Q: The target is an SSI family serine proteinase inhibitor from Actinomycetes, with the sequence: MRLSCPDIHRRHPHAGAACDALTWARGDLDALPGEPHTCTREYDPVTATATGTWRGVPINWRKEFPNACTMDSATGPVFRF

The starting antibody Fv, numbered sequentially along each chain, is: VH: QVHLQQSGAELMKPGASVKISCKATGYTFTSKIMEWVKQRPGHGLEWLGEINISKGYAHYNEKFKGKATFTTDTSSNTAYMQLSSLTSEDSAVYYCSRLDAKQYMIYWGQGTSVTVSS VL: DIVMTQATPSIPVTPGESVSISCRSNKSLLQVDGIDLLYWFLQRPGQSPRLLIFRASNRVSGVPDRFSGSGSGTAFTLRISRVEAADVGIYFCLQLSNPLNTFGAGTKLELK

Folding the sequences together gives this model.
């Protein structure tokens, strides 16, 4: 999935909300506010990856989550695609 | 509570250099980024750039490359901005600032006035 | 580059009046999900800027409901109903982009 802020690729369905979250987190995906919600303890792991640049600084980020719900809770709109 | 404390006002002569500090205290930042903003009457706010306090990476507005230099002291959670080759155009109030994504807050320092006399 | 324009540099007001402050961008700030990446700040005399409105129309916690943001795309308005003396200061619009944030020049709200 490609995203710019503001988004010119028009492929990310939640580009506005994702860009707002990334801006407030200063491009640090570990600092995303997320959208906290309750998840089951089901173990069905997913891995999120992000590469690119934010304000000229390279991003090379990878994180495994126990399931898709925990990923969504932690990352909010950024990985909703 | 996050607090940003800037160094005091500076009265400078043309051609000199000045270094402004911005110390963050209180709550641990969710981001290690410190931003710098210039304000002159009639010119609004101008974003100068930002620095990652922990890594020392800086990104500058192209307009201010060569004028402003950002540095940091990670042990004291302090960011610095140096302005070189001062002219009257550099007379302004300079702010450091930081965003808090959880609360949709922007924390600003109190501002540092730099006056360049001719 | 995205250029933010506040065409009116100053608006004189009397307490109790309503006022509108305009901001335009040369490029649309509207995203595919209906979010506009436009923000409003107030700088009161002698104070640092404070965020009032995020994503064009959302009030920051603690901002009175007499402040409202509207508009979309390239044209945005901050409306202040029942202006109080404490509302004087300079109002800035801001767009956030990678790599460069840009601000409007500001609109000063001052007592008549």
């Amino acid at each position: 999935m490609r995203l710019s802020c503001p988004d010119i690729h028009r492929r990310h369905p939640h580009a506005g909300a994702a860009c707002d979250a990334l801006t407030w987190a200063r491009g640090d995906l570990d600092a995303l506010p997320g959208e906290p919600h309750t998840c089951t303890r089901e173990y069905d792991p997913v891995t999120a990856t992000a590469t690119g640049t934010w304000r000229g600084v390279p991003i090379n980020w990878r994180k495994e989550f126990p399931n898709a719900c925990t990923m969504d809770s932690a990352t909010g709109p950024v990985f909703r695609f | 509570q996050v607090h940003l404390q800037q160094s005091g006002a500076e009265l400078m002569k043309p051609g000199a250099s000045v270094k402004i500090s911005c110390k963050a205290t209180g709550y641990t930042f969710t981001s290690k980024i410190m931003e710098w903003v210039k304000q002159r009457p009639g010119h609004g706010l101008e974003w100068l750039g930002e620095i990652n306090i922990s890594k020392g990476y800086a990104h500058y507005n192209e307009k201010f490359k060569g004028k402003a230099t950002f540095t940091t002291d990670t042990s004291s959670n302090t960011a610095y901005m140096q302005l070189s080759s001062l002219t009257s155009e550099d007379s302004a109030v300079y702010y450091c600032s930081r965003l808090d994504a959880k609360q949709y807050m922007i924390y600003w320092g109190q501002g540092t006035s730099v006056t360049v006399s001719s | 580059d995205i250029v933010m324009t506040q065409a009116t540099p100053s608006i004189p007001v009397t307490p109790g009046e309503s006022v509108s402050i305009s901001c335009r961008s040369n490029k649309s700030l509207l995203q595919v999900d209906g979010i506009d990446l436009l923000y409003w700040f107030l700088q009161r005399p002698g104070q640092s800027p404070r965020l009032l409105i995020f994503r064009a129309s959302n009030r920051v916690s603690g901002v009175p409901d007499r402040f409202s943001g509207s508009g979309s795309g390239t044209a945005f308005t901050l409306r202040i109903s029942r202006v109080e003396a404490a509302d004087v200061g300079i109002y800035f619009c801001l767009q956030l982009s990678n790599p460069l944030n840009t601000f409007g020049a500001g609109t000063k709200l001052e007592l008549k």

A: All structures and binding changes here are predictions, not measurements.

Q: H:L99→A, in the heavy chain: keep or toss, binding-wise?

A: Toss; predicted binding worsens. In CDR-H3, H:L99 rests against W24 and R26 of the target, whose residues carry no prefix. The variant has no reliable placement, probably because alanine is too short to fill that space.

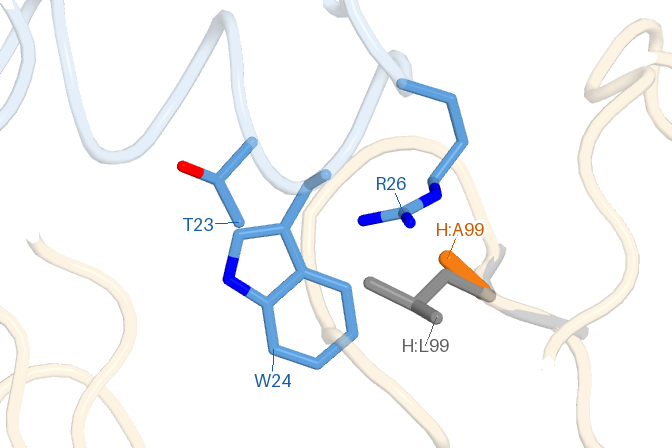
H:L99→A overlaid on the baseline pose near T23, W24 and R26, with the old side chain gray, the new one orange and target residues blue. Each close-up shows one of several predicted models, with close polar atoms joined by dashes; only those that persist from model to model count as bonds in the text.

Q: Classify H:T30→V as affinity-enhancing, affinity-reducing or neutral.

A: Affinity-reducing, as modelled. H:T30 in CDR-H1 only grazes D28 and A31. Valine swaps its hydroxyl for a methyl and leaves the pose uncertain, which such faint contacts do not explain.

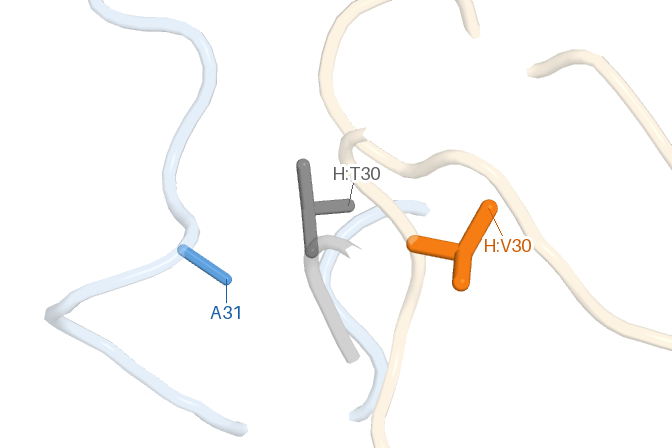
H:T30→V overlaid on the baseline pose near A31.

Q: Is binding better after H:I106→L, or not?

A: Not; it is predicted to be worse. H:I106 in CDR-H3 lies against W24, and with leucine no dependable pose emerges. The two are equally large but branch differently, so shape may matter beside this ring.

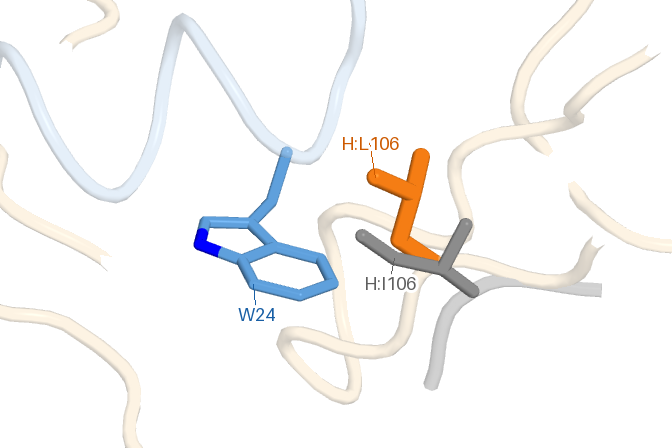
H:I106→L overlaid on the baseline pose near W24.

Q: Evaluate L:D33→N, in the light chain: better binder, worse or equivalent?

A: A worse binder, by prediction. L:D33 in CDR-L1 touches H14 and G16 and hydrogen-bonds to the backbone of G16 and A17, where a helix begins. The variant's pose is unresolved. A carboxylate likely suits the helix's exposed NH groups better than a neutral amide.

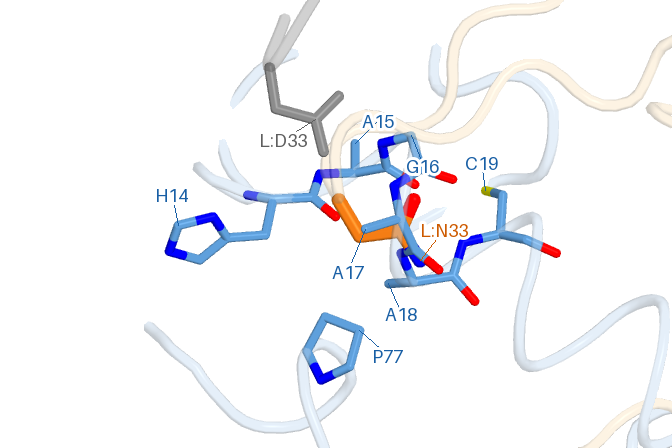
L:D33→N overlaid on the baseline pose near H14, G16 and A17.

Q: How does the H:K102→Q variant bind compared with the baseline?

A: More weakly, the prediction says. H:K102 in CDR-H3 leans on P33, while the glutamine variant cannot be placed with confidence. Lysine's reach or charge may matter, but this contact does not reveal which.

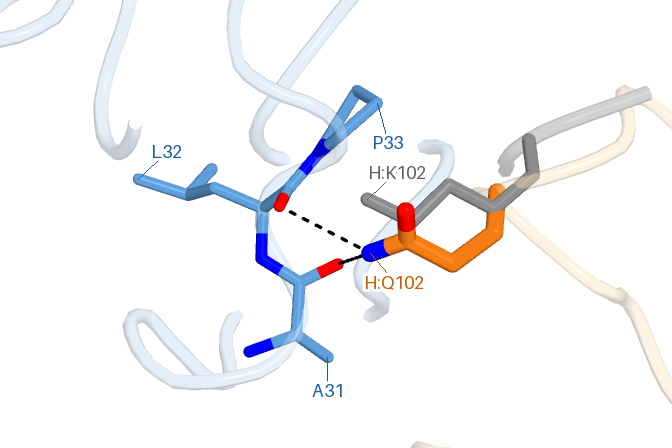
H:K102→Q beside A31, L32 and P33.

Q: What does H:H59→K do to recognition of the target?

A: Predicted recognition suffers. H:H59 in CDR-H2 lies against R55 and hydrogen-bonds to its backbone. Lysine gives no trustworthy pose, plausibly because it replaces a compact ring with a flexible positive chain beside an arginine.

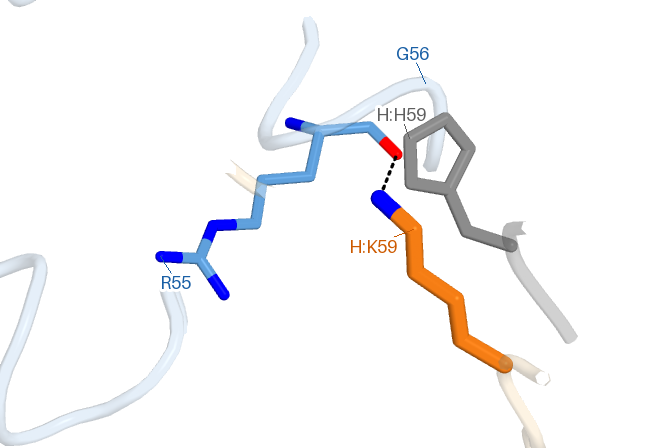
H:H59→K beside R55 and G56.

Q: H:L99→Y + L:N101→Y: keep or toss?

A: Toss; computed binding worsens. The baseline has H:L99 against W24 and R26, and L:N101 of CDR-L3 hydrogen-bonded to R55. The variant's placement is unclear. The tyrosines may crowd the site, though neither can be blamed individually.

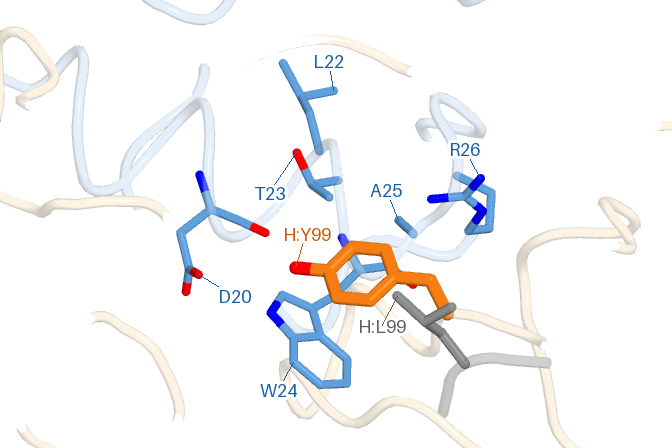
H:L99→Y overlaid on the baseline pose near T23, W24 and R26.

Q: How would you classify L:Y39→G for affinity?

A: It is predicted to reduce affinity. L:Y39 in CDR-L1 hydrogen-bonds to D20, and with glycine the pose is in doubt. Removing the whole side chain forfeits that bond and may leave a hollow against the target's helix.

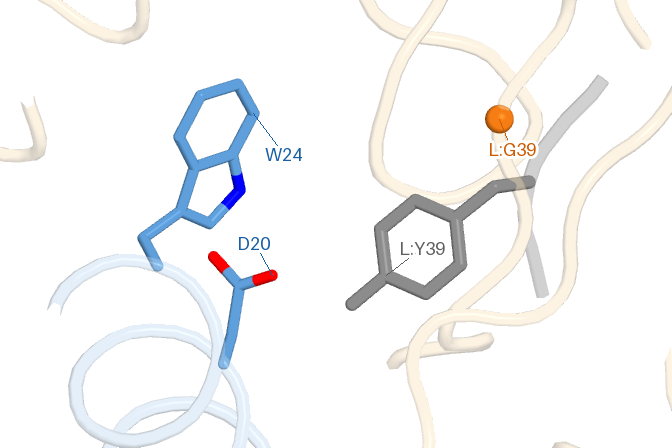
L:Y39→G beside D20 and W24.

Q: Is binding better after L:L37→M?

A: No, worse in the model. L:L37 in CDR-L1 nestles against C19 and D20, whereas methionine yields no settled arrangement. Branched leucine perhaps fits this helical surface better than a longer, floppier chain.

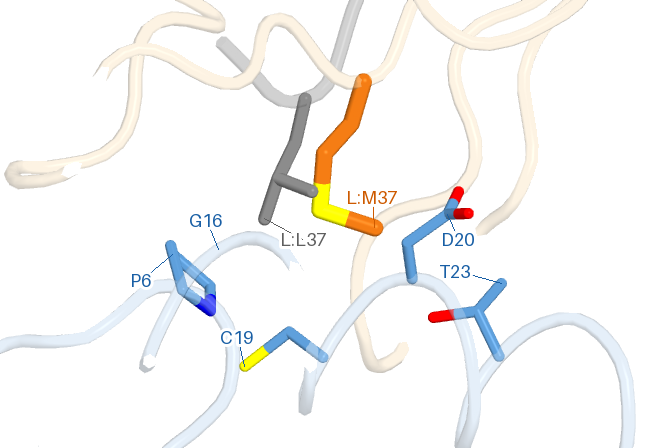
L:L37→M beside C19, D20 and T23.

Q: Evaluate H:S31→W: better, worse or equivalent?

A: Worse, as computed. H:S31 in CDR-H1 just brushes A25 and R26. The tryptophan variant lacks a convincing pose, so this edge may have too little room for a large ring.

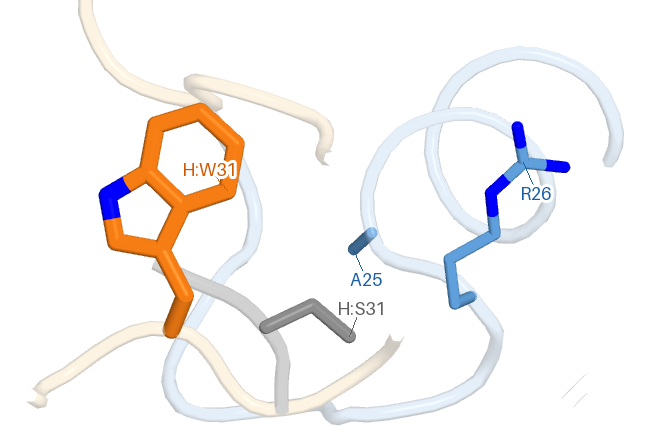
H:S31→W beside A25 and R26.

Q: Describe how H:L99→M + L:D33→T binds relative to the baseline.

A: It is expected to bind more weakly. With no reliable pose, the fate of the H:99 packing on W24 and R26 and the L:33 bonds to G16 and A17 is unknown. Losing the carboxylate is a suspect, given the asparagine result, but methionine could contribute.

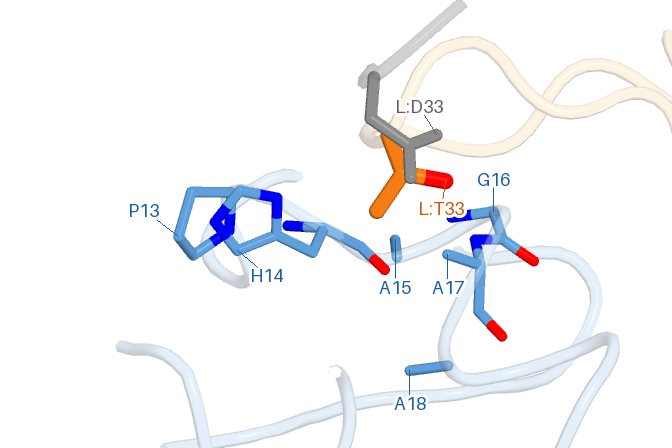
L:D33→T overlaid on the baseline pose near H14, G16 and A17.

Q: How does L:N101→D affect recognition?

A: Predicted recognition improves greatly. Asparagine hydrogen-bonds to R55, whereas aspartate forms salt bridges with both R26 and R55. It appears to supply a complementary charge with almost no change in shape. This variant becomes the baseline.

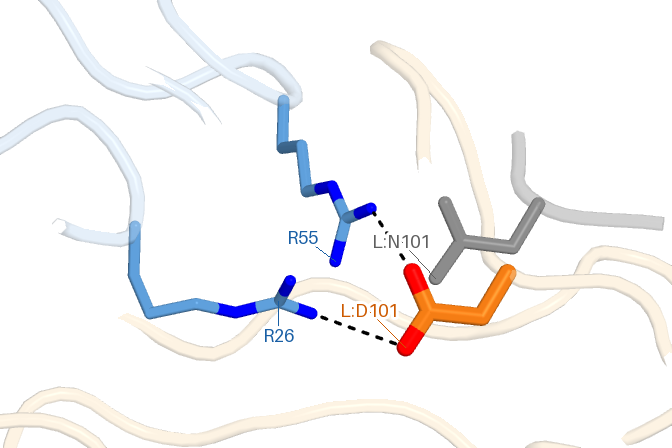
L:N101→D beside R26 and R55.

Q: Keep or toss H:E50→D + L:N98→H?

A: Toss; modelled binding worsens. H:E50 in CDR-H2 pairs with R26 and R55, but the shorter aspartate keeps only R26. L:N98 in CDR-L3 bonds to the backbones of C5 and R55, while histidine merely skims P6.

H:W47 and H:H59 also lose R55, and H:Y104 stops packing on D20. New bonds from H:N52 and H:K55 to D28 apparently cannot compensate. The loosened hold on R55 is a likely cause, and either substitution could be responsible.

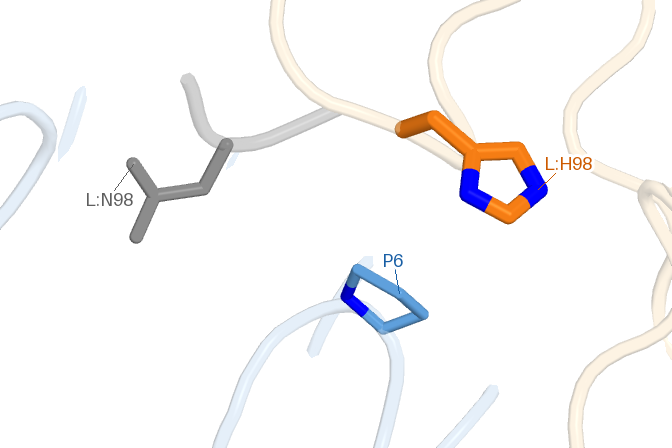
L:N98→H near P6, with the baseline binder overlaid on the new pose.

Q: Is L:D101→R affinity-enhancing, affinity-reducing or neutral?

A: Strongly affinity-reducing, by prediction. The aspartate that pairs with R26 and R55 is gone, and no credible pose remains. A bulky positive residue probably repels both arginines, which supports the charge explanation.

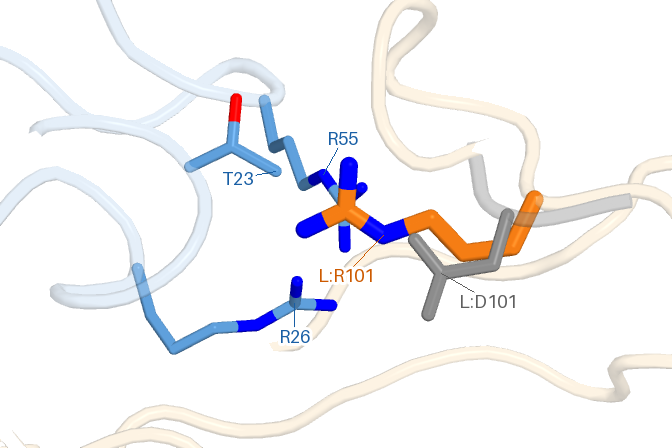
L:D101→R overlaid on the baseline pose near T23, R26 and R55.

Q: Is binding better after H:I33→L + H:Y57→K, or not?

A: Not better; predicted binding is about unchanged, so the baseline stays. In CDR-H1, isoleucine's packing on R26 fades to a light touch with leucine. In CDR-H2, tyrosine rests on V57, but lysine finds no lasting partner. H:E50 also loses its salt bridges, and L:S97 leaves P6. The contacts do not explain why these losses cost so little.

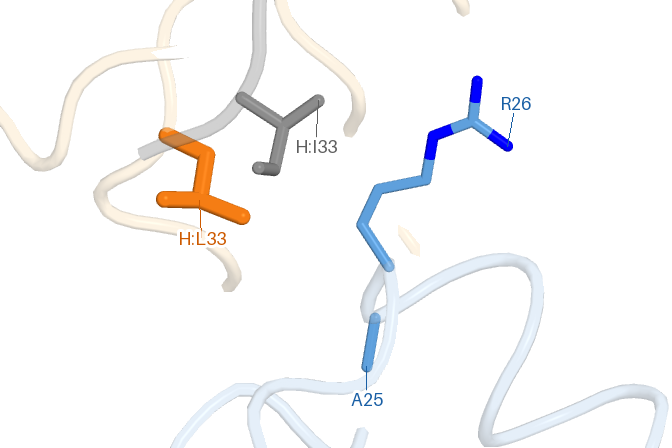
H:I33→L beside A25 and R26.

Q: Evaluate L:P99→E: better, worse or equivalent?

A: A better binder, as modelled, and it is carried forward. The backbone of L:P99 in CDR-L3 hydrogen-bonds to R55, while glutamate hardly meets that residue and forms no salt bridge. Elsewhere, L:I2 gains packing on P6, L:V32 on P13 and L:N98 on C5, as L:S97 leaves P6. Removing proline may let the loop settle differently, or the negative charge may help from a distance.

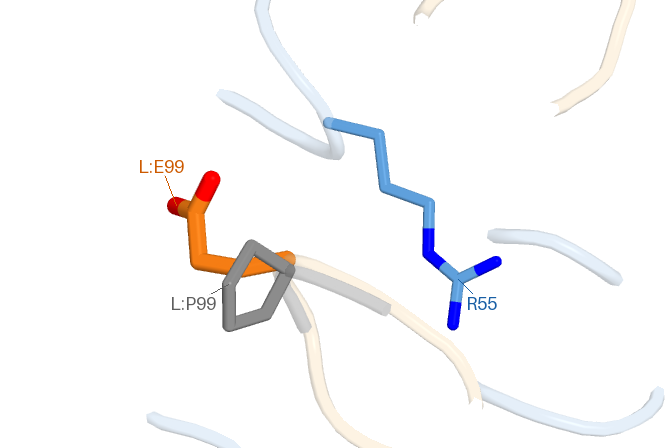
L:P99→E beside R55.

Q: How does H:L99→H + L:Y39→R bind compared with the baseline?

A: More tightly, in the prediction, so both are kept. Histidine preserves leucine's packing on W24 and R26. Arginine, like tyrosine, lies against W24, but gives up the D20 hydrogen bond and brings positive charge near R26.

Meanwhile, H:E35 gains packing on R26, H:K102 bonds to the L32 backbone, H:Y104 trades D20 for P33, and L:I2 leaves P6. Arginine against the tryptophan ring and a reseated CDR-H3 may outweigh the repulsion, but neither substitution can take sole credit.

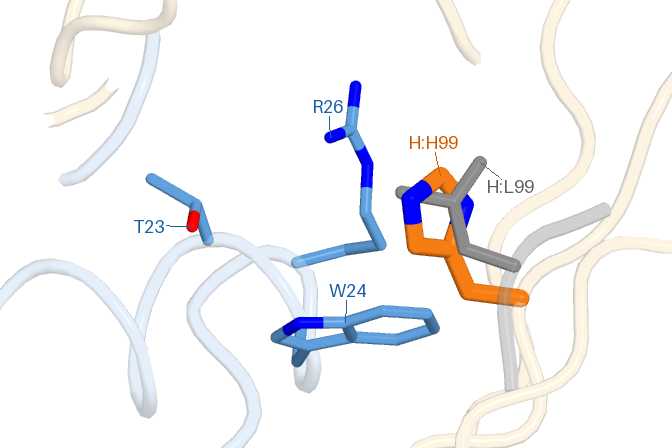
H:L99→H beside T23, W24 and R26.

Q: Which design is best overall?

A: The one carrying H:L99→H + L:Y39→R + L:P99→E + L:N101→D, predicted to bind far better than the start, with a confidently modelled interface. Its sequence is: VH: QVHLQQSGAELMKPGASVKISCKATGYTFTSKIMEWVKQRPGHGLEWLGEINISKGYAHYNEKFKGKATFTTDTSSNTAYMQLSSLTSEDSAVYYCSRHDAKQYMIYWGQGTSVTVSS VL: DIVMTQATPSIPVTPGESVSISCRSNKSLLQVDGIDLLRWFLQRPGQSPRLLIFRASNRVSGVPDRFSGSGSGTAFTLRISRVEAADVGIYFCLQLSNELDTFGAGTKLELK

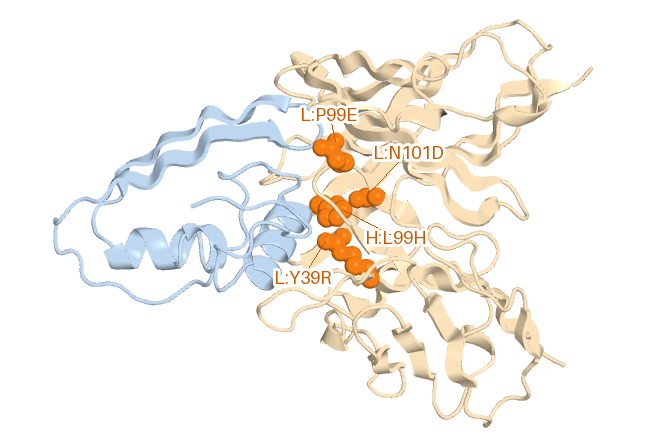
The final complex, with the target pale blue, the binder pale orange and side chains that differ from the start as orange spheres.

Q: What does this target want from a binder?

A: Above all, the predictions favor acidic side chains facing R26 and R55. Aspartate at L:101 has the clearest support, joined by H:E50 and, on R26, H:E35. Around the R55 loop they favor H:H59 and the backbone bonding of L:N98, and they prefer glutamate to proline at L:99.

W24 appears to want close packing, from H:I106, H:Y104 and the pair H:H99 and L:R39. Along the same helix, the predictions favor a carboxylate at L:33 for the G16 and A17 backbone and leucine at L:37, while L:R55 pairs with D20. Near L32 and P33, lysine is preferred to glutamine at H:102.

They disfavor positive charge at L:101 or H:59, stripping the side chain at H:99 or L:39, and tryptophan at H:31. Even mild swaps at H:30, H:106, L:33 and L:37 fare worse, though uncertain poses leave the reasons tentative.